# Fitting a minibinder to an ABC transporter ATPase

The site on this ABC transporter ATPase from Micrococcales posed a mixed chemical problem: greasy side chains lay among arginines and exposed backbone, so a binder had to cover nonpolar surface without stranding polar groups away from water.

Target sequence: MVNAIELSDVSCRYRRQLALDHVTATLPAGRVTALVGPNGSGKSTLLAALAGVLPLAGGQIRNLPEDIAFVVQRSAVPDSLPITVRQTVEMGRWRRRGAWGRLRREDHQIVDEAMARLGLSELAGRQLGTLSGGQRQRALVAQGLAQRAALILLDEPLASVDVRASEYIAGAVQDARADGATIVIATHERDQARQADHVLHLSRGALLHEGPPGAAAGPSSATGAMTASRASGEHAGRRGPAGASR

Starting 92-residue minibinder: GKSKSKSKSKVKIKVDDGDLEIEVEVKVKVDDDDVEVEVKVKVNDDEVKVKPPPDVSVKDAILFGLLQVKVDEEDVEIVDKAINKVDDVVDN

Structure prediction before any mutation:
């Protein structure tokens, strides 16, 4: 039986700035949770904290499994990086092998399955740095899936990928959930959040709302915002009336 | 039980460009017929620990650790420097 992951007053610093500020939330076991919010809201910081790569400045996280796959967003990879797709995915198996073992036949089967799931079998010999952004992201997701971890953390896995890559990644996420993994996805895309089982809405390092997908984050974010709507394009907030500056 | 003398080696590599600091620490333990390698990769505040299988190079273990940390496009050159400095670690 796997318990939900519980965050209690979690705070984190990143580059000397408080990036998470007393976040209290629940991540349901065996489900997909979406972390939503704009860039700078704390999504990546929360994932890094869950992954154990960033220490907490305060609070605690309970029921965090030891076996965690963390798939970071890669906007650029050095062209000189001397690693193939297969080697990248094989790295997902290293944690299970320890000092006693080379990768075994079962590890290679898991690697092959992960690559096939992400449509990468014919790219296995390609250098990671030569791939398109969508192919590269699929390779990094496949590496995370090959870990067969109890908790899978994905940081903006669909950012800047085409529809084909998005479909591969979404399908692989659903397969991992069906296998019992707990999955947390940081995203700013509404469609991806709608497909999750649970949503955490972050803003400026704080949790505004958590609940099932489709629940609005309280009264409109346009409360008090208002009328300089032309600058950002399409989504114009409704102007607020208030003249009070206090 | 059958404890033999353990041998530990510790090597640090640091690459610093003002705004980005990459530190790699490699620990090697030799226990009879067993060699264990542990690689810690730190990028600013993020720290990743990697225990690769015996037939995996230290360079690839460092690379795996770096892949677990988000790197902005302007910092890619610093990552390249860290990878290239691996030559000093492999020279053993």
């Amino acid at each position: 039986m796997v318990n939900a992951i519980e965050l209690s007053d979690v705070s984190c610093r990143y580059r000397r700035q408080l990036a998470l500020d007393h976040v209290t939330a629940t991540l349901p076991a065996g489900r997909v949770t979406a972390l939503v919010g704009p860039n700078g809201s704390g999504k990546s910081t929360l994932l890094a904290a869950l992954a154990g790569v960033l220490p907490l400045a305060g609070g605690q996280i309970r029921n965090l499994p030891e076996d965690i796959a963390f798939v970071v967003q890669r906007s650029a990879v050095p062209d000189s990086l001397p690693i193939t797709v297969r080697q990248t995915v094989e790295m997902g198996r290293w944690r299970r092998r320890g000092a006693w073992g080379r990768l075994r036949r079962e590890d290679h089967q898991i690697v092959d399955e992960a690559m096939a799931r992400l449509g990468l079998s014919e790219l296995a010999g390609r250098q990671l740095g030569t791939l398109s952004g969508g192919q590269r992201q699929r390779a990094l997701v496949a590496q995370g899936l090959a870990q067969r971890a109890a908790l899978i953390l994905l940081d903006e896995p669909l950012a800047s990928v085409d529809v084909r890559a998005s479909e591969y990644i979404a399908g692989a996420v659903q397969d991992a959930r069906a296998d019992g993994a707990t999955i947390v996805i940081a995203t700013h895309e509404r469609d991806q959040a709608r497909q999750a089982d649970h949503v955490l809405h972050l803003s400026r390092g704080a949790l505004l709302h958590e609940g099932p997908p489709g629940a609005a984050a309280g009264p409109s974010s346009a409360t008090g915002a208002m009328t300089a709507s032309r600058a950002s394009g399409e989504h114009a907030g409704r102007r607020g009336p208030a003249g009070a500056s206090r | 039980g059958k404890s033999k003398s353990k041998s530990k080696s510790k090597v640090k590599i640091k690459v610093d460009d003002g705004d980005l600091e990459i530190e790699v620490e490699v620990k090697v333990k030799v226990d009879d017929d067993d060699v264990e390698v542990e690689v810690k990769v730190k990028v600013n505040d993020d720290e990743v620990k990697v225990k690769p299988p015996p037939d995996v190079s230290v360079k690839d273990a460092i690379l795996f650790g770096l892949l677990q940390v988000k790197v902005d496009e302007e910092d890619v050159e610093i990552v390249d420097k860290a990878i290239n400095k691996v030559d000093d670690v492999v020279d053993n």

Every structure and binding outcome here was computed from models of the complex, and none was measured. Each binder mutant was compared with the parent sequence, meaning the best design up to that point.

## The first helix and its surroundings

The first mutation, L67F, changed a first-helix leucine whose backbone hydrogen-bonded to target R74. With L67F in place, the binder was predicted to underperform the parent sequence. It could not be placed reliably, perhaps because the rigid ring fitted poorly.

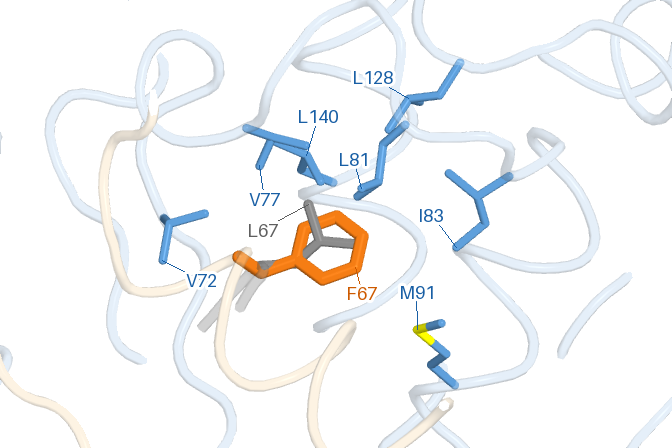
L67F, with the old side chain gray, the new one orange, and target residues including V77, L81 and M91 blue. Each close-up shows one of several predicted models, with close polar atoms joined by dashes; the description keeps to bonds found in a majority of the models.

P53W/V76F replaced a loop proline resting against target W94 and G101, and a second-helix valine touching target A76 and P78. This mutant's predicted binding fell below the parent's. No dependable arrangement emerged, and either larger side chain could have caused crowding.

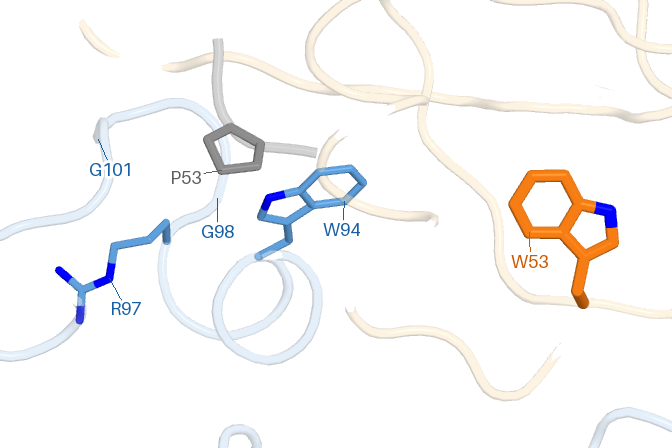
P53W, overlaid on the parent's pose, near target W94 and G101.

Q68I/D80F changed a glutamine hydrogen-bonded to target Q143 and an aspartate that grazed target P78 and S80. The pair weakened predicted affinity. Without a trustworthy complex, the cause remained unclear, and the starting design stayed the parent.

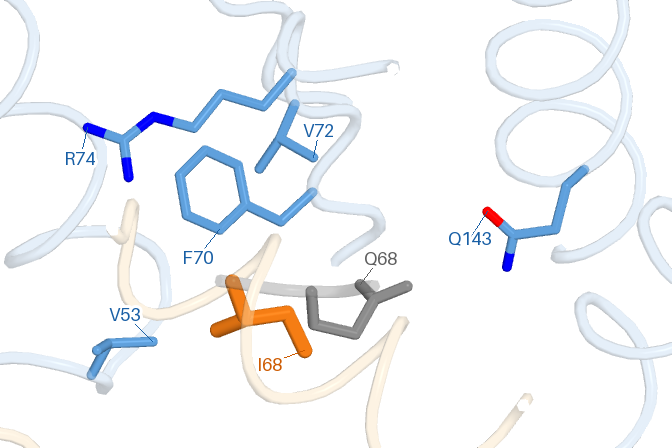
Q68I beside target F70, V72 and Q143.

N44W/K70P altered two loops, where the asparagine had brushed target R15 and the lysine had hydrogen-bonded to target Q73. With both in place, the binder outperformed the parent in the predictions, and both were carried forward. W44 lay against target Y14 and R15, and P70 against target F70 and V72. Binder D46 gained a salt bridge to target R246 and binder L67 reached target L81, although binder Q68 lost its hydrogen bond. Added nonpolar contact plausibly outweighed the lost bonds, but neither mutation could be credited alone.

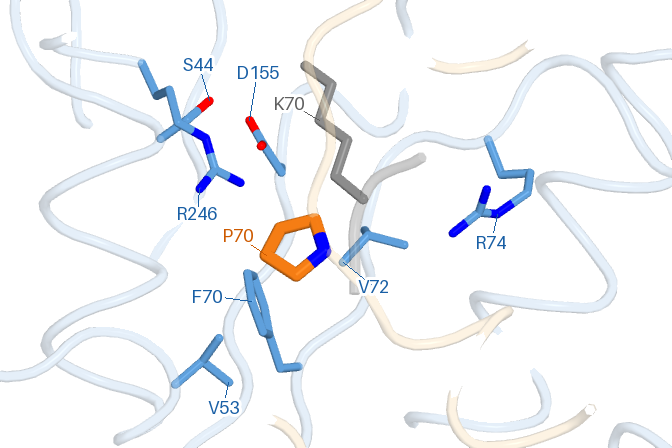
K70P among target V53, F70 and V72.

## The edge near target Y14 and V53

D45V removed a loop aspartate that touched target Y14 and hydrogen-bonded to the backbone of target R15. The mutant's modelled binding fell far short of the parent's. Its position became uncertain, possibly because valine's side chain could not supply that bond.

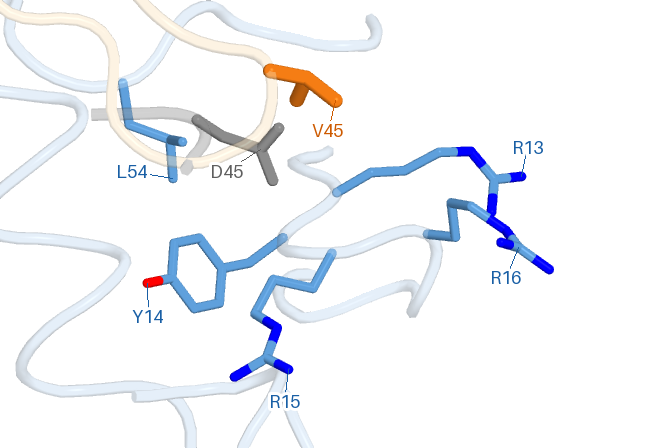
D45V, overlaid on the parent's pose, near target Y14 and R15.

D72E/E74H changed two acids with only marginal contacts, the first to target R246 and the second to target E234 and A236. Together they sharply weakened predicted affinity. H74 found no stable partner, while E72 leaned on target Y14 and made a backbone hydrogen bond to it. The binder shifted, its W44 and D45 leaving that tyrosine and D45 losing its bond to target R15. The new contacts apparently displaced more valuable ones.

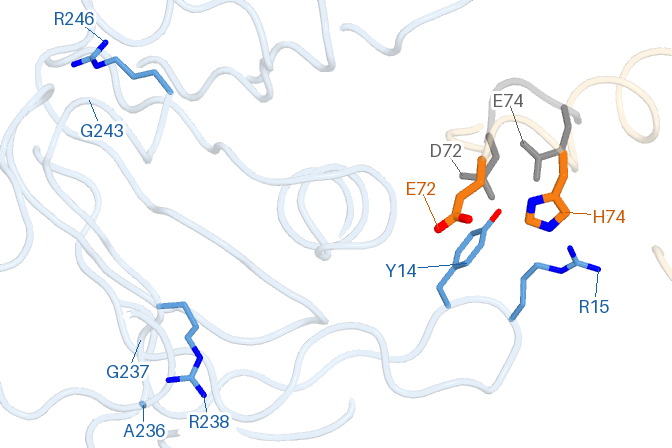
D72E/E74H with target Y14, R15, A236 and R246.

E47T changed a fourth-strand residue paired, backbone to backbone, with target V53. With threonine there, the binder was predicted to outperform the parent sequence, and E47T was kept. The same hydrogen bond persisted, so contacts did not explain the gain. Threonine's preference for strands may have steadied the pairing.

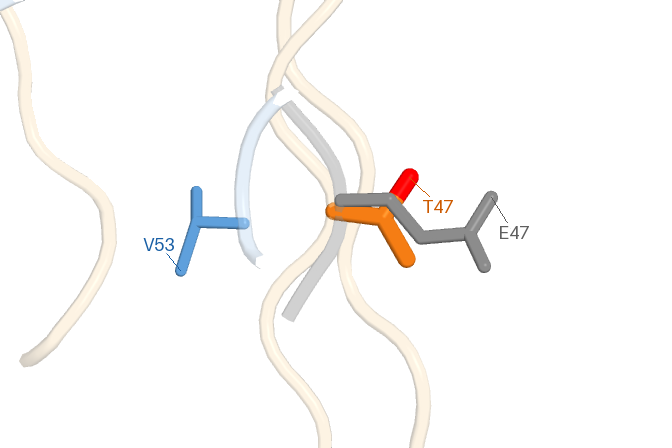
E47T beside target V53.

D46L replaced the neighbouring aspartate, which touched target V53 and formed the salt bridge to target R246. This mutant's predicted binding roughly paralleled the parent's, and it was not adopted. Leucine nestled against target Y14, V53 and L54, while hydrogen bonds appeared elsewhere. These gains seemingly offset the lost charge pair.

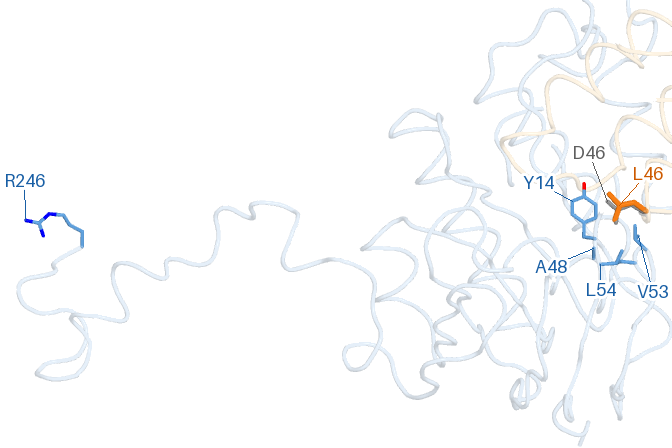
D46L among target Y14, V53, L54 and R246.

## The second helix and the hydrophobic face

D80N neutralized a second-helix aspartate that by then rested on target P78. It improved predicted affinity and joined the parent sequence. Asparagine hydrogen-bonded to the backbone of target A76 and touched target V77 and P78, while binder E73 gained a bond to target S75. The likely reason was that an amide could donate a hydrogen bond to a carbonyl, which a carboxylate could not.

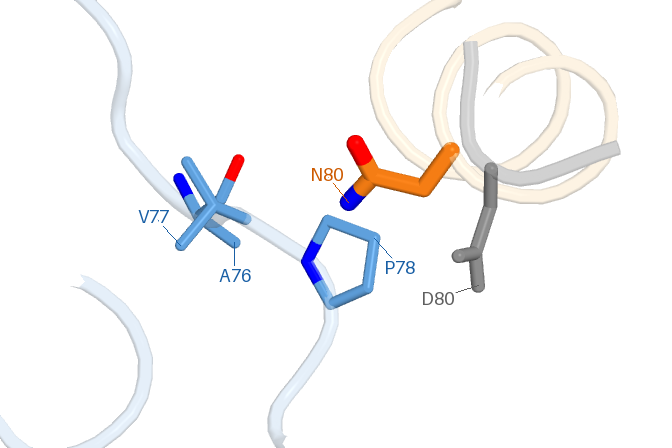
D80N beside target A76, V77 and P78.

W44N/V71F reverted the tryptophan lying against target R15 and enlarged a valine that skimmed target Q73 and R74. With both in place, the binder was predicted to do far worse than the parent. N44 still touched target R15, F71 made no lasting contact, and binder D46 lost its salt bridge. Losing one ring, accommodating the other, or both could have been responsible.

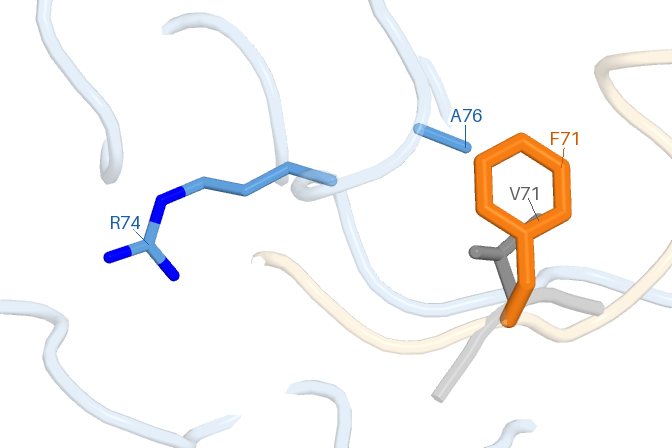
V71F near target R74 and A76.

P53F changed only the proline resting on target W94. The mutant's computed binding trailed the parent's by a wide margin, with no reliable placement. Alongside the earlier mutant containing P53W, this suggested that the loop needed proline's compactness or its backbone constraint.

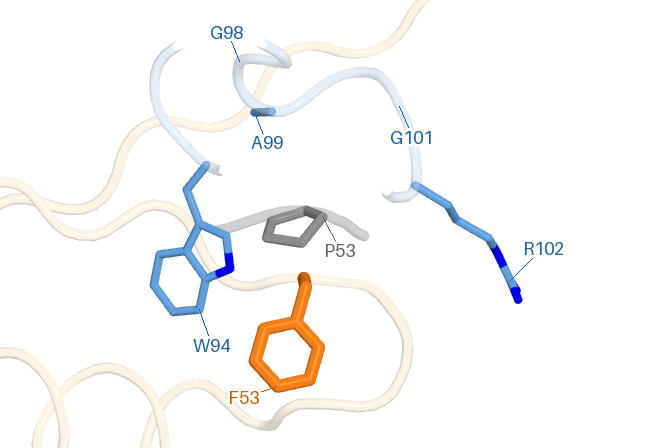
P53F, overlaid on the parent's pose, near target W94 and G101.

F64N/L67E made two first-helix residues polar. The phenylalanine had sat among target I83, Q87, T88, M91 and W94, while the leucine had touched target L81 and bonded through its backbone to target R74. The pair greatly weakened predicted affinity. No credible complex formed, probably because burying an amide and a charge against greasy surface was costly, though their effects were not separated.

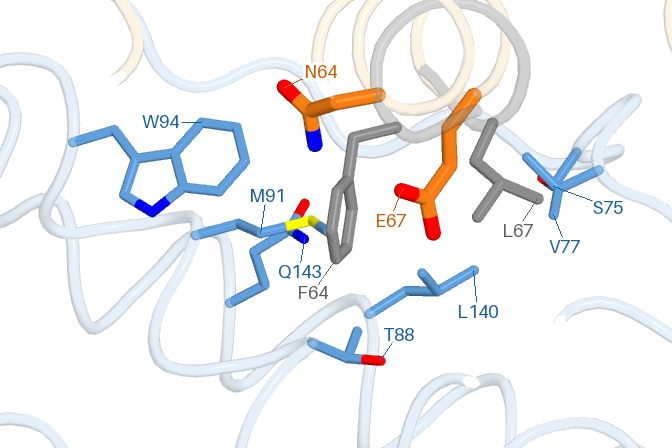
F64N/L67E with target V77, T88, M91 and W94.

## The strands and their connecting loop

D34L replaced a third-strand aspartate just within reach of target W100. With leucine there, the binder about matched the parent in the predictions, and D34 stayed. L34 touched target A99, a peripheral contact that presumably buried too little to matter.

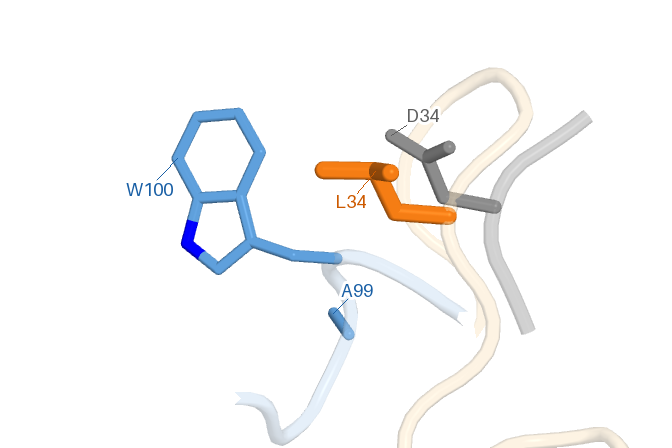
D34L near target A99 and W100.

D45Y again replaced the aspartate that touched target Y14 and bonded to the backbone of target R15. This mutant's predicted binding was far poorer than the parent's. Tyrosine lay against both residues but lacked the hydrogen bond. Together with D45V, this implied that nonpolar contact could not substitute for that bond.

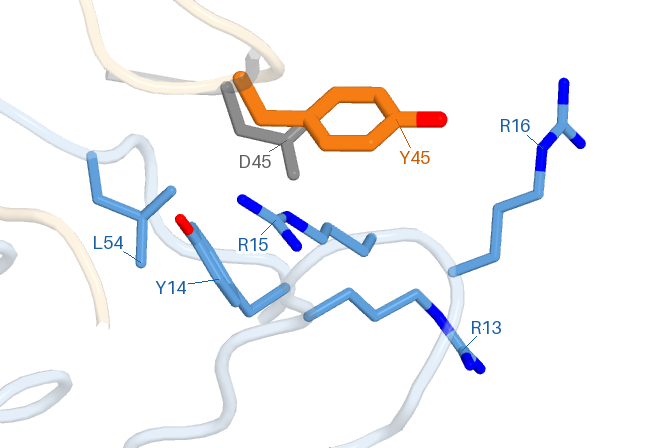
D45Y beside target Y14 and R15.

E36R/D46P changed a glutamate touching target A99 and the aspartate contacting target V53 and R246. The combination severely weakened predicted affinity and left the binder's position unresolved. Since D46L had been tolerated, the missing salt bridge seemed an insufficient explanation. Proline may have distorted the pairing strand, or the charge reversal may have been unfavourable near the target's arginines.

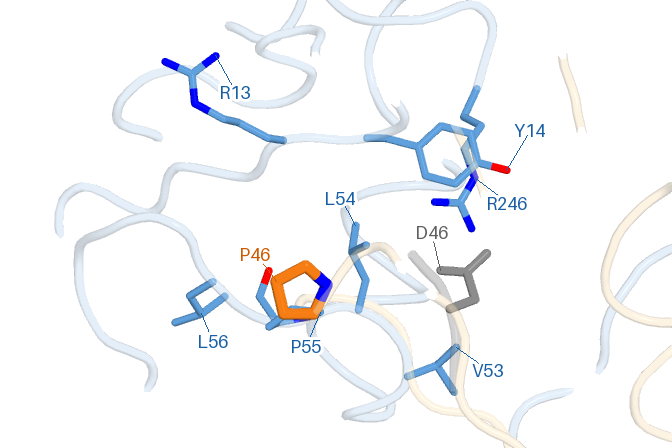
D46P, overlaid on the parent's pose, near target Y14, V53 and R246.

## The interface as a whole

The best design carried N44W/E47T/K70P/D80N and was predicted to bind far better than the start, through a confidently modelled interface.

Final sequence: GKSKSKSKSKVKIKVDDGDLEIEVEVKVKVDDDDVEVEVKVKVWDDTVKVKPPPDVSVKDAILFGLLQVPVDEEDVEIVNKAINKVDDVVDN

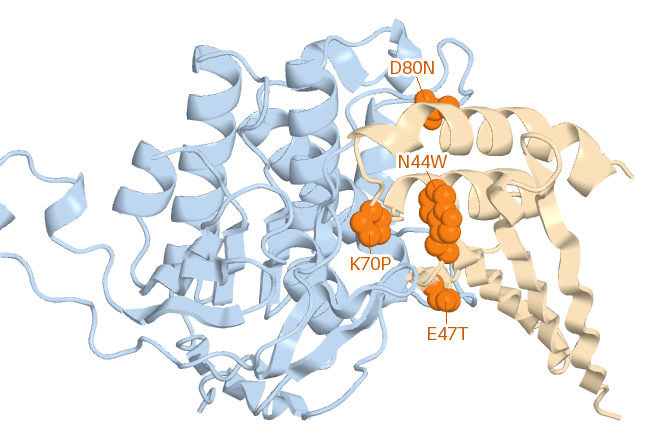
The final complex, with the target pale blue, the binder pale orange, and side chains differing from the start as orange spheres.

The predictions favored a nonpolar centre, with binder L63, F64 and L67 covering the surface around target L81, I83 and M91, and compact binder P53 against target W94. Around it, they favored hydrogen bonds to target backbone: an aspartate at binder position 45 for target R15, a strand-friendly threonine at 47 pairing with target V53, and an asparagine at 80 for target A76. Binder backbone also held target R74. Binder W44 and P70 were favored as a pair, while position 46 accepted aspartate or leucine.

The changes to avoid were aromatic rings at binder positions 53 and 67, and replacements that removed the hydrogen bond at 45. On the less direct evidence of double mutants, the predictions also argued against polar side chains in the centre and proline in the pairing strand.